The target is the bacterial UPF0310 protein CSQ89_01325.

Target sequence: MRYWIGVVSHDHVLRGITGGFCQLCHGKSGPLGRMEPGDWLIYYSPSEHMGEAGSCQRFTAIGQIQDADAYPVEINADTYYRRNVAYRPCREVPVRPMIEQLTFIRNKQRWGAAFRFGHLEIGQNDFELIARAMLDAAPSAIEPDTHRN

Starting minibinder sequence: QFNFTVKDVLDFLKYLAENEDEEYKDFYDKLEKSYKKFAKENGYDEDDEEASKKYFKDGIPDRLALYMQVMSEDIEEFKEKQ

All structures and binding effects described here are predicted by computer, and none has been measured in a laboratory.

Q: The first step edits the starting design, our initial template, from Phe2 to Lys and Val70 to Leu. Phe2, in a loop, rests on target Gly51, Glu52 and Ala53; Val70, in helix 4, sits against target Pro46, Gly112, Phe115 and Arg116. Is this variant a stronger binder?

A: No, it is predicted to bind about as well, so the template stays. Leu70 keeps valine's partners, suggesting room for a larger hydrophobic residue. Lys2 hydrogen-bonds to the target's Gly51 backbone, while binder Gln1, Leu66 and Gln69 lose some contact.

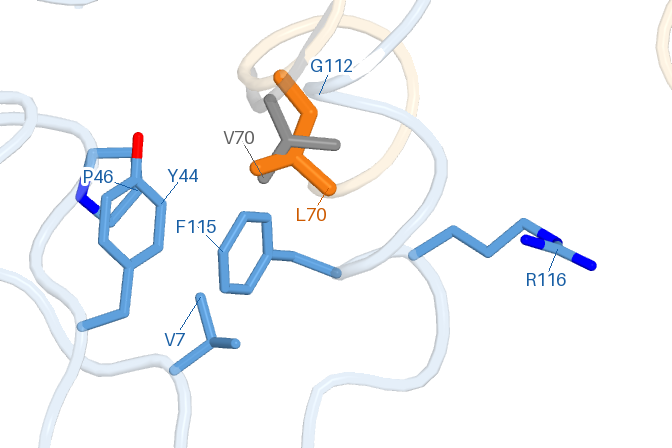
Val70 to Leu near target Pro46, Gly112, Phe115 and Arg116, with the old side chain gray, the new one orange and target residues blue. The close-ups each come from a single predicted structure, whose polar contacts are dashed; the discussion ignores those that don't recur across predictions.

Q: Binder Leu66, in helix 4, touches target Val7, Arg116 and Phe117. What would you expect Leu66 to Gly to do to binding?

A: Probably weaken it greatly. The prediction yields no reliable bound arrangement. Glycine likely both removes hydrophobic contact and loosens the helix.

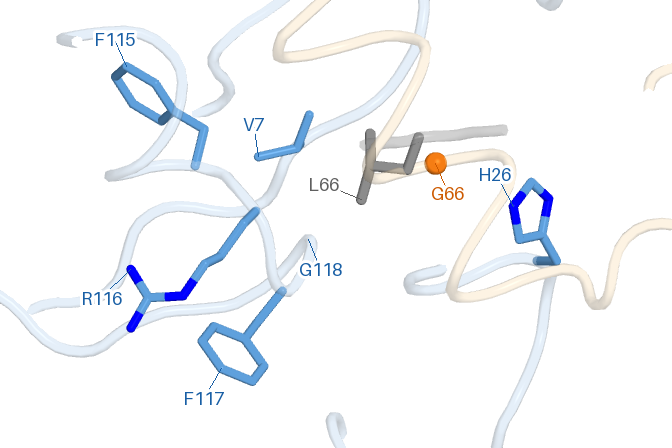
Leu66 to Gly near target Val7, Arg116 and Phe117.

Q: Binder Asp74, in helix 4, forms a salt bridge with target Arg110. Is binding gained or reduced with Asp74 to Trp?

A: Neither; predicted binding is about unchanged, and Asp74 stays. Tryptophan lies against target Arg110, Trp111 and Gly112 and hydrogen-bonds to the Gln109 backbone, which may offset the lost salt bridge.

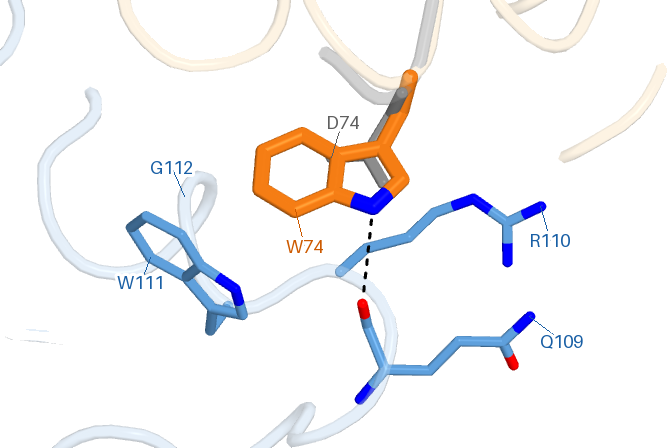
Asp74 to Trp beside target Gln109, Arg110, Trp111 and Gly112.

Q: In binder helix 4, Met68 has no lasting target contact, while Gln69 touches target Pro46 and hydrogen-bonds to Ser47 and the His49 and Glu52 backbones. Which way do Met68 to Asn and Gln69 to Glu shift affinity?

A: Upward; predicted affinity rises, and this becomes the template. Asn68 remains unengaged. Glu69 keeps the bond to target Ser47, touches Met50 and Gly51, and hydrogen-bonds to the Gly51 backbone. Binder Phe12 and Glu20 also gain packing against target Arg110. A better fit to the target's Gly51 loop is plausible, but neither edit can be credited alone.

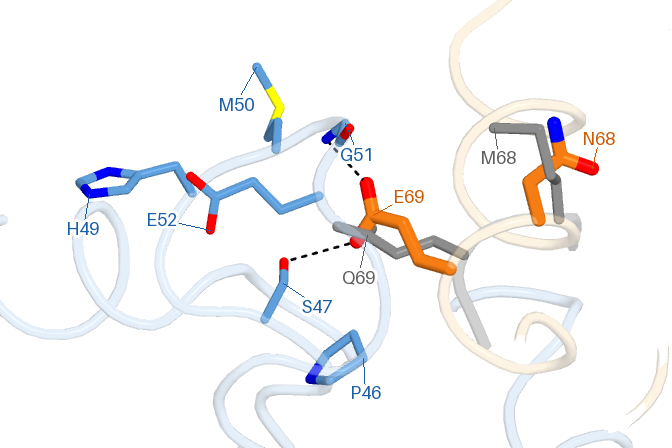
Gln69 to Glu and Met68 to Asn, with target Pro46, Ser47, Met50 and Gly51.

Q: Binder Phe27, in helix 2, leans on target Arg116 and Phe117. True or false: relative to the template, Phe27 to Trp would favor binding.

A: True, as modelled, and Trp27 joins the template. It keeps the same partners, and its broader ring probably covers the arginine and phenylalanine more fully.

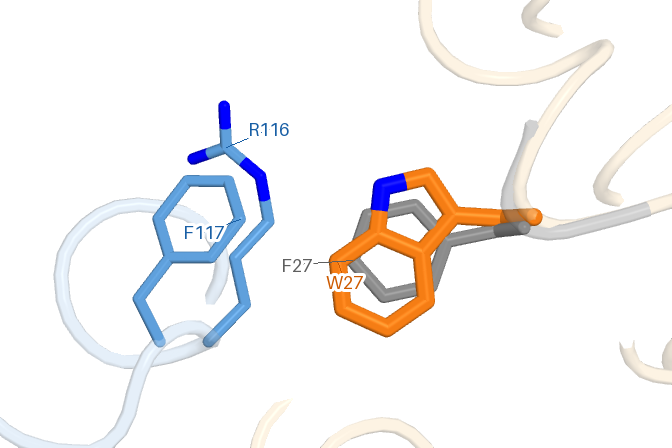
Phe27 to Trp beside target Arg116 and Phe117.

Q: In binder helix 4, Asp62 touches target His26, while Glu73 hydrogen-bonds to target Gln57 and forms a salt bridge with Arg96. Is the variant with Asp62 to Lys and Glu73 to Met a stronger binder?

A: No, it is predicted to be much weaker. Lys62 still meets His26, but Met73 only grazes Gln57 and Arg96, and binder Asp74 loses its bridge to target Arg110. Lost charge pairing likely contributes, though the edits are not separated.

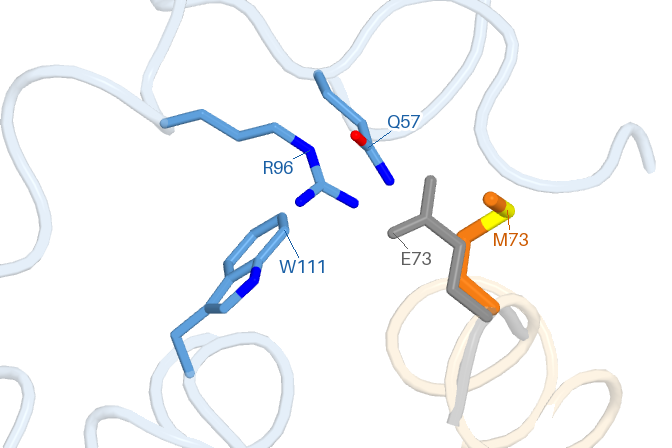
Glu73 to Met near target Gln57, Arg96 and Trp111.

Q: Binder Trp27 covers target Arg116 and Phe117, and binder Leu66 touches target Val7. What would you expect from Trp27 to Leu with Leu66 to Asn?

A: Much weaker binding is expected. Leu27 has no steady partner, Asn66 hydrogen-bonds to the target's Phe115 and Arg116 backbones, and binder Phe12 and Asp74 lose interactions with target Arg110. The new bonds apparently cannot repay the combined losses.

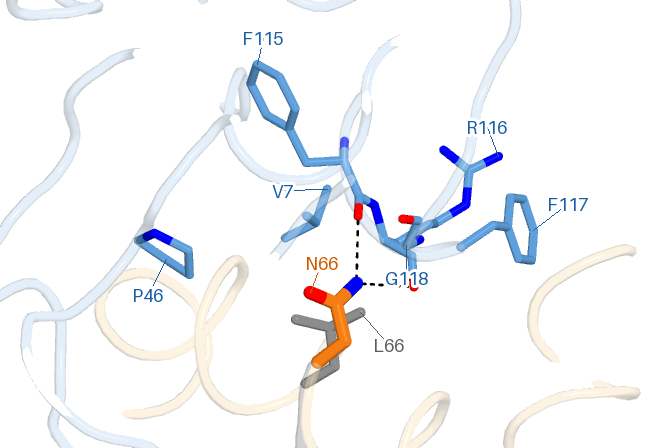
Leu66 to Asn near target Val7, Phe115 and Arg116.

Q: In binder helix 4, Ser72 sits against target Ala53, which binder Glu76 only brushes. Is binding gained or reduced with Ser72 to Ile and Glu76 to Trp?

A: Sharply reduced in the prediction, with no dependable placement of the binder. Either bulky replacement might crowd the target loop.

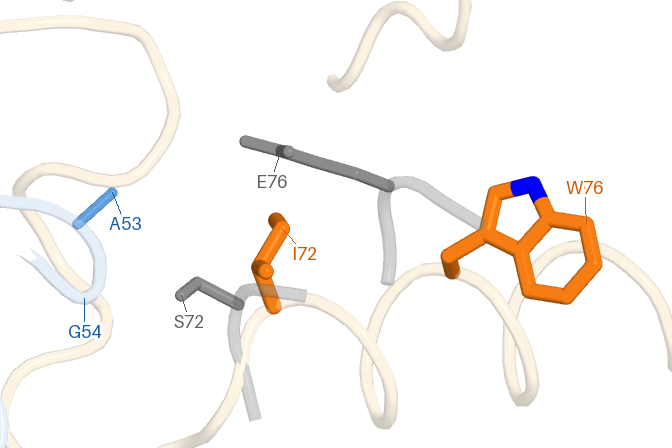
Ser72 to Ile and Glu76 to Trp beside target Ala53 and Gly54.

Q: Binder Tyr24, in helix 2, skims target Ala113 and Arg116; binder Glu69 engages target Pro46, Ser47, Met50 and Gly51. Which way do Tyr24 to Arg and Glu69 to Ala shift affinity?

A: Downward; predicted affinity drops steeply, and the binding geometry is uncertain. Alanine cannot make glutamate's side-chain hydrogen bonds, and arginine brings positive charge near target Arg116. Either could be responsible.

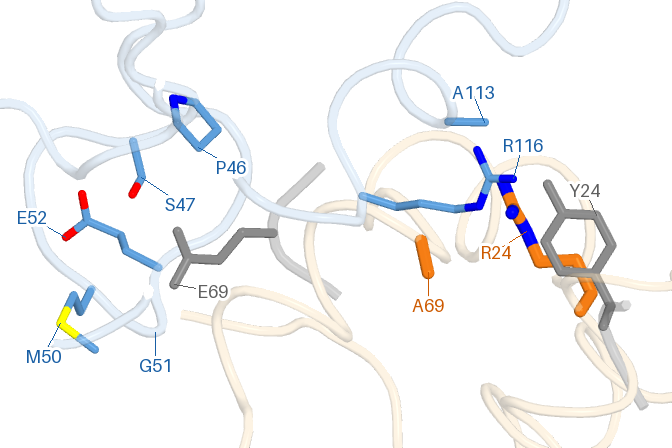
Glu69 to Ala and Tyr24 to Arg, overlaid on the template's pose, with target Ser47, Gly51, Ala113 and Arg116.

Q: Binder Leu66 contacts target Val7. True or false: relative to the template, Leu66 to Glu would favor binding.

A: False; it is predicted to disfavor binding strongly, and no convincing complex emerges. Burying a charge in this largely hydrophobic spot is probably costly.

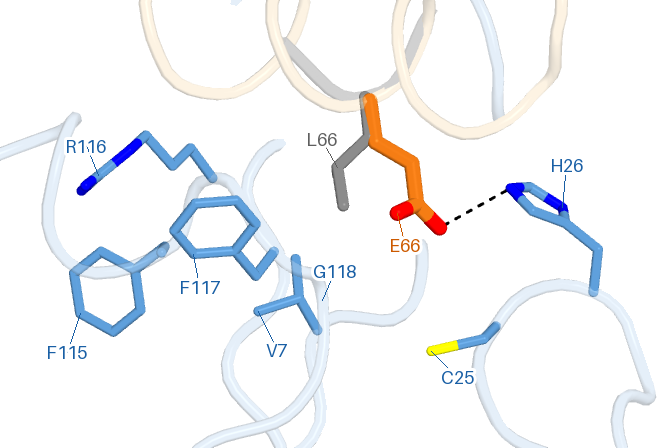
Leu66 to Glu near target Val7, Phe115, Arg116 and Phe117.

Q: Binder Glu20, in helix 1, lies against target Arg110 and forms a salt bridge with it. Is the Glu20 to Trp variant a stronger binder?

A: No, it is a far weaker binder as computed. Tryptophan touches target Asn107, Arg110 and Ala113, but wider contact seems a poor substitute for the charge pair here.

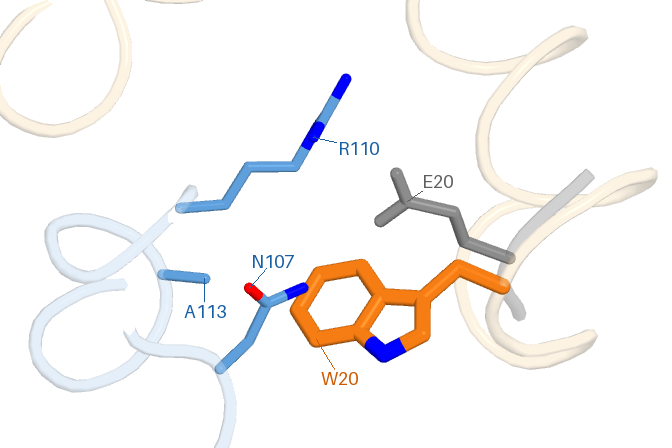
Glu20 to Trp beside target Asn107, Arg110 and Ala113.

Q: Binder Glu20 pairs with target Arg110, and binder Glu69 hydrogen-bonds to target Ser47 and Gly51. What would you expect Glu20 to Asp with Glu69 to Lys to do to binding?

A: Probably weaken it greatly; the prediction cannot place the binder with confidence. Aspartate may fall short of the arginine, and lysine's side chain cannot accept hydrogen bonds. This step does not distinguish those explanations.

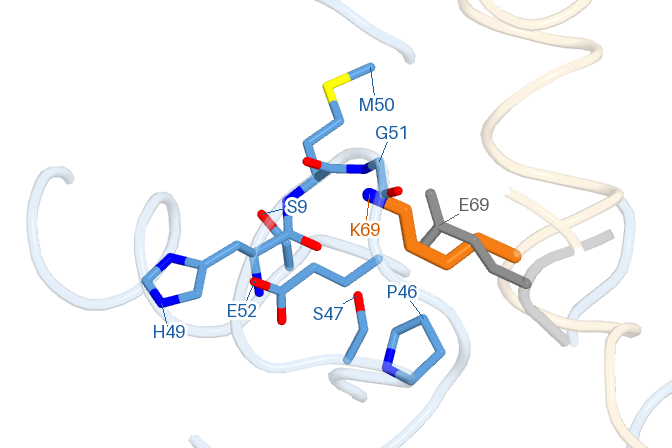
Glu69 to Lys near target Pro46, Ser47, Met50 and Gly51.

Q: Binder Leu66 rests against target Val7. Is binding gained or reduced with Leu66 to Ile?

A: Neither; modelled binding is about the same, and Leu66 stays. Isoleucine meets target Arg116 and Gly118, while binder Glu69 loses its bond to target Ser47. Set beside the glycine and glutamate results, this suggests that hydrophobic bulk matters more here than exact shape.

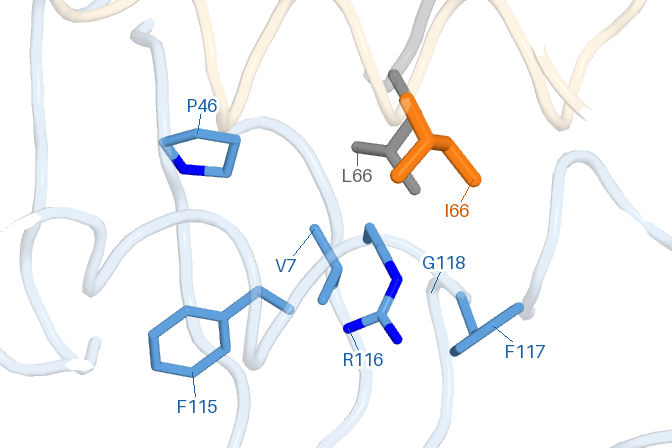
Leu66 to Ile near target Val7, Arg116 and Gly118.

Q: Binder Ala65, in helix 4, makes no consistent target contact. In which direction does Ala65 to Leu shift affinity?

A: Upward; computed affinity rises, and Leu65 enters the template. The longer side chain reaches target Gly51, probably adding packing across a gap that alanine cannot span.

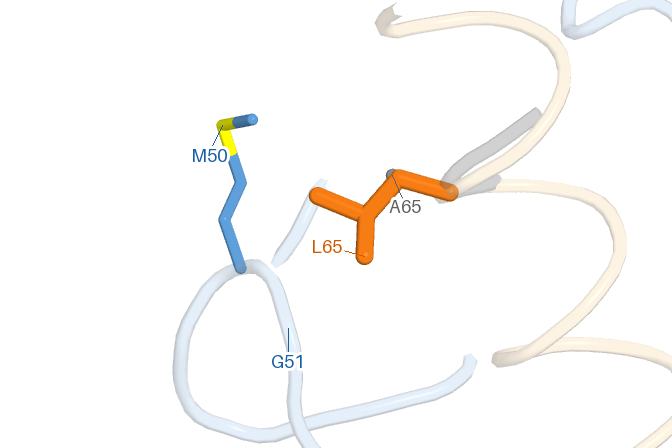
Ala65 to Leu beside target Met50 and Gly51.

Q: Binder Val70 nestles among target Pro46, Gly112, Phe115 and Arg116. True or false: relative to the template, Val70 to Glu would favor binding.

A: False; predicted binding is much poorer, with no trustworthy bound structure. Despite the nearby arginine, this site appears to need a nonpolar residue such as valine or leucine.

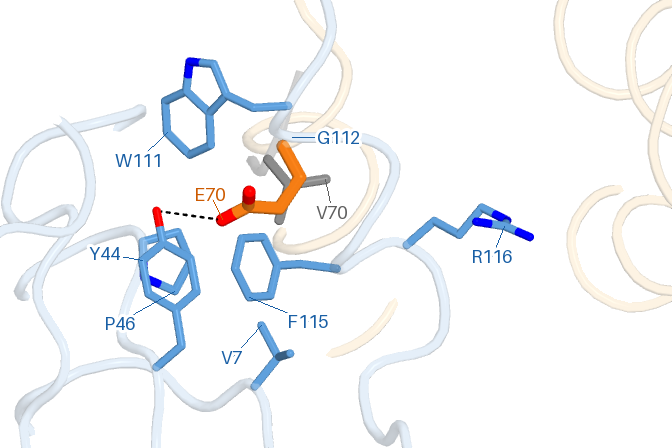
Val70 to Glu near target Pro46, Gly112, Phe115 and Arg116.

Q: Binder Phe2 lies along target Gly51, Glu52 and Ala53. Is the Phe2 to Asn variant a stronger binder?

A: No, it is predicted to be weaker. Asn2 scarcely reaches Gly51 and Ala53. Binder Leu65 and Phe12 lose their contacts with target Gly51 and Arg110, respectively, though binder Tyr67 gains one with target Arg116. Since lysine is tolerated alongside Val70 to Leu, reach may matter more here than an aromatic ring.

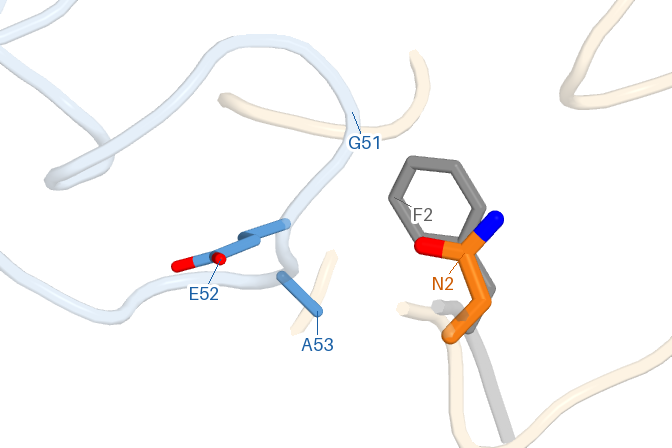
Phe2 to Asn beside target Gly51, Glu52 and Ala53.

Q: Binder Asp62 touches target His26. What would you expect Asp62 to Leu to do to binding?

A: Probably weaken it severely, as the prediction leaves the complex poorly defined. The histidine may prefer a small acidic neighbor, although the template's packing contact alone does not explain so large a loss.

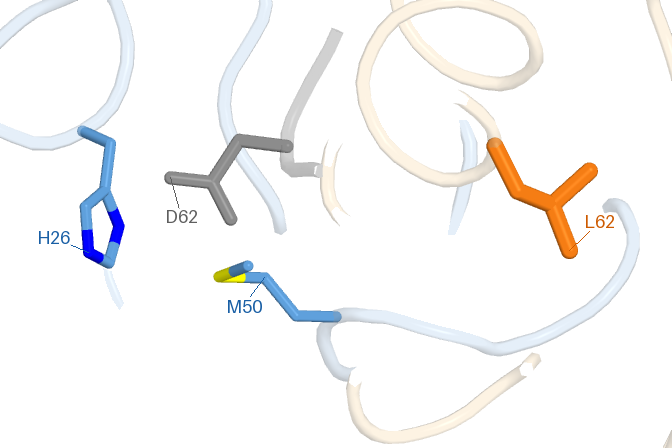
Asp62 to Leu, overlaid on the template's pose, with target His26 and Met50.

The best design overall carries Phe27 to Trp, Ala65 to Leu, Met68 to Asn and Gln69 to Glu. It is predicted to bind far better than the starting design, with a confidently modelled interface.

Final sequence: QFNFTVKDVLDFLKYLAENEDEEYKDWYDKLEKSYKKFAKENGYDEDDEEASKKYFKDGIPDRLLLYNEVMSEDIEEFKEKQ

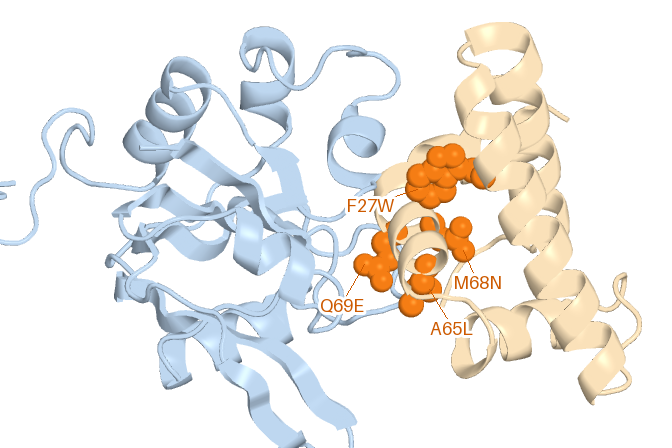
The whole final complex, with the target pale blue, the binder pale orange and side chains that differ from the start as orange spheres.

The predictions favor an interface carried by binder helix 4, with a hydrophobic center: leucine or isoleucine at 66, and valine or probably leucine at 70. Packing around that center improves with tryptophan at 27, against target Arg116 and Phe117, and leucine at 65, against target Gly51. A long side chain at binder position 2 also appears to suit the Gly51 loop.

Around the center, they favor acidic binder residues: Glu20 facing target Arg110 and Asp62 facing target His26. Binder Glu69 (with Asn68) at the Gly51 loop and binder Glu73 at target Gln57 and Arg96 also look useful, though that evidence comes from paired edits. Binder position 74 is more permissive, accepting aspartate or tryptophan.

The predictions argue against negative charge at binder positions 66 and 70, glycine at 66, asparagine at 2, and hydrophobic replacements for the acids at 20 and 62. They also disfavor adding bulk at 72 and 76 together, beside target Ala53.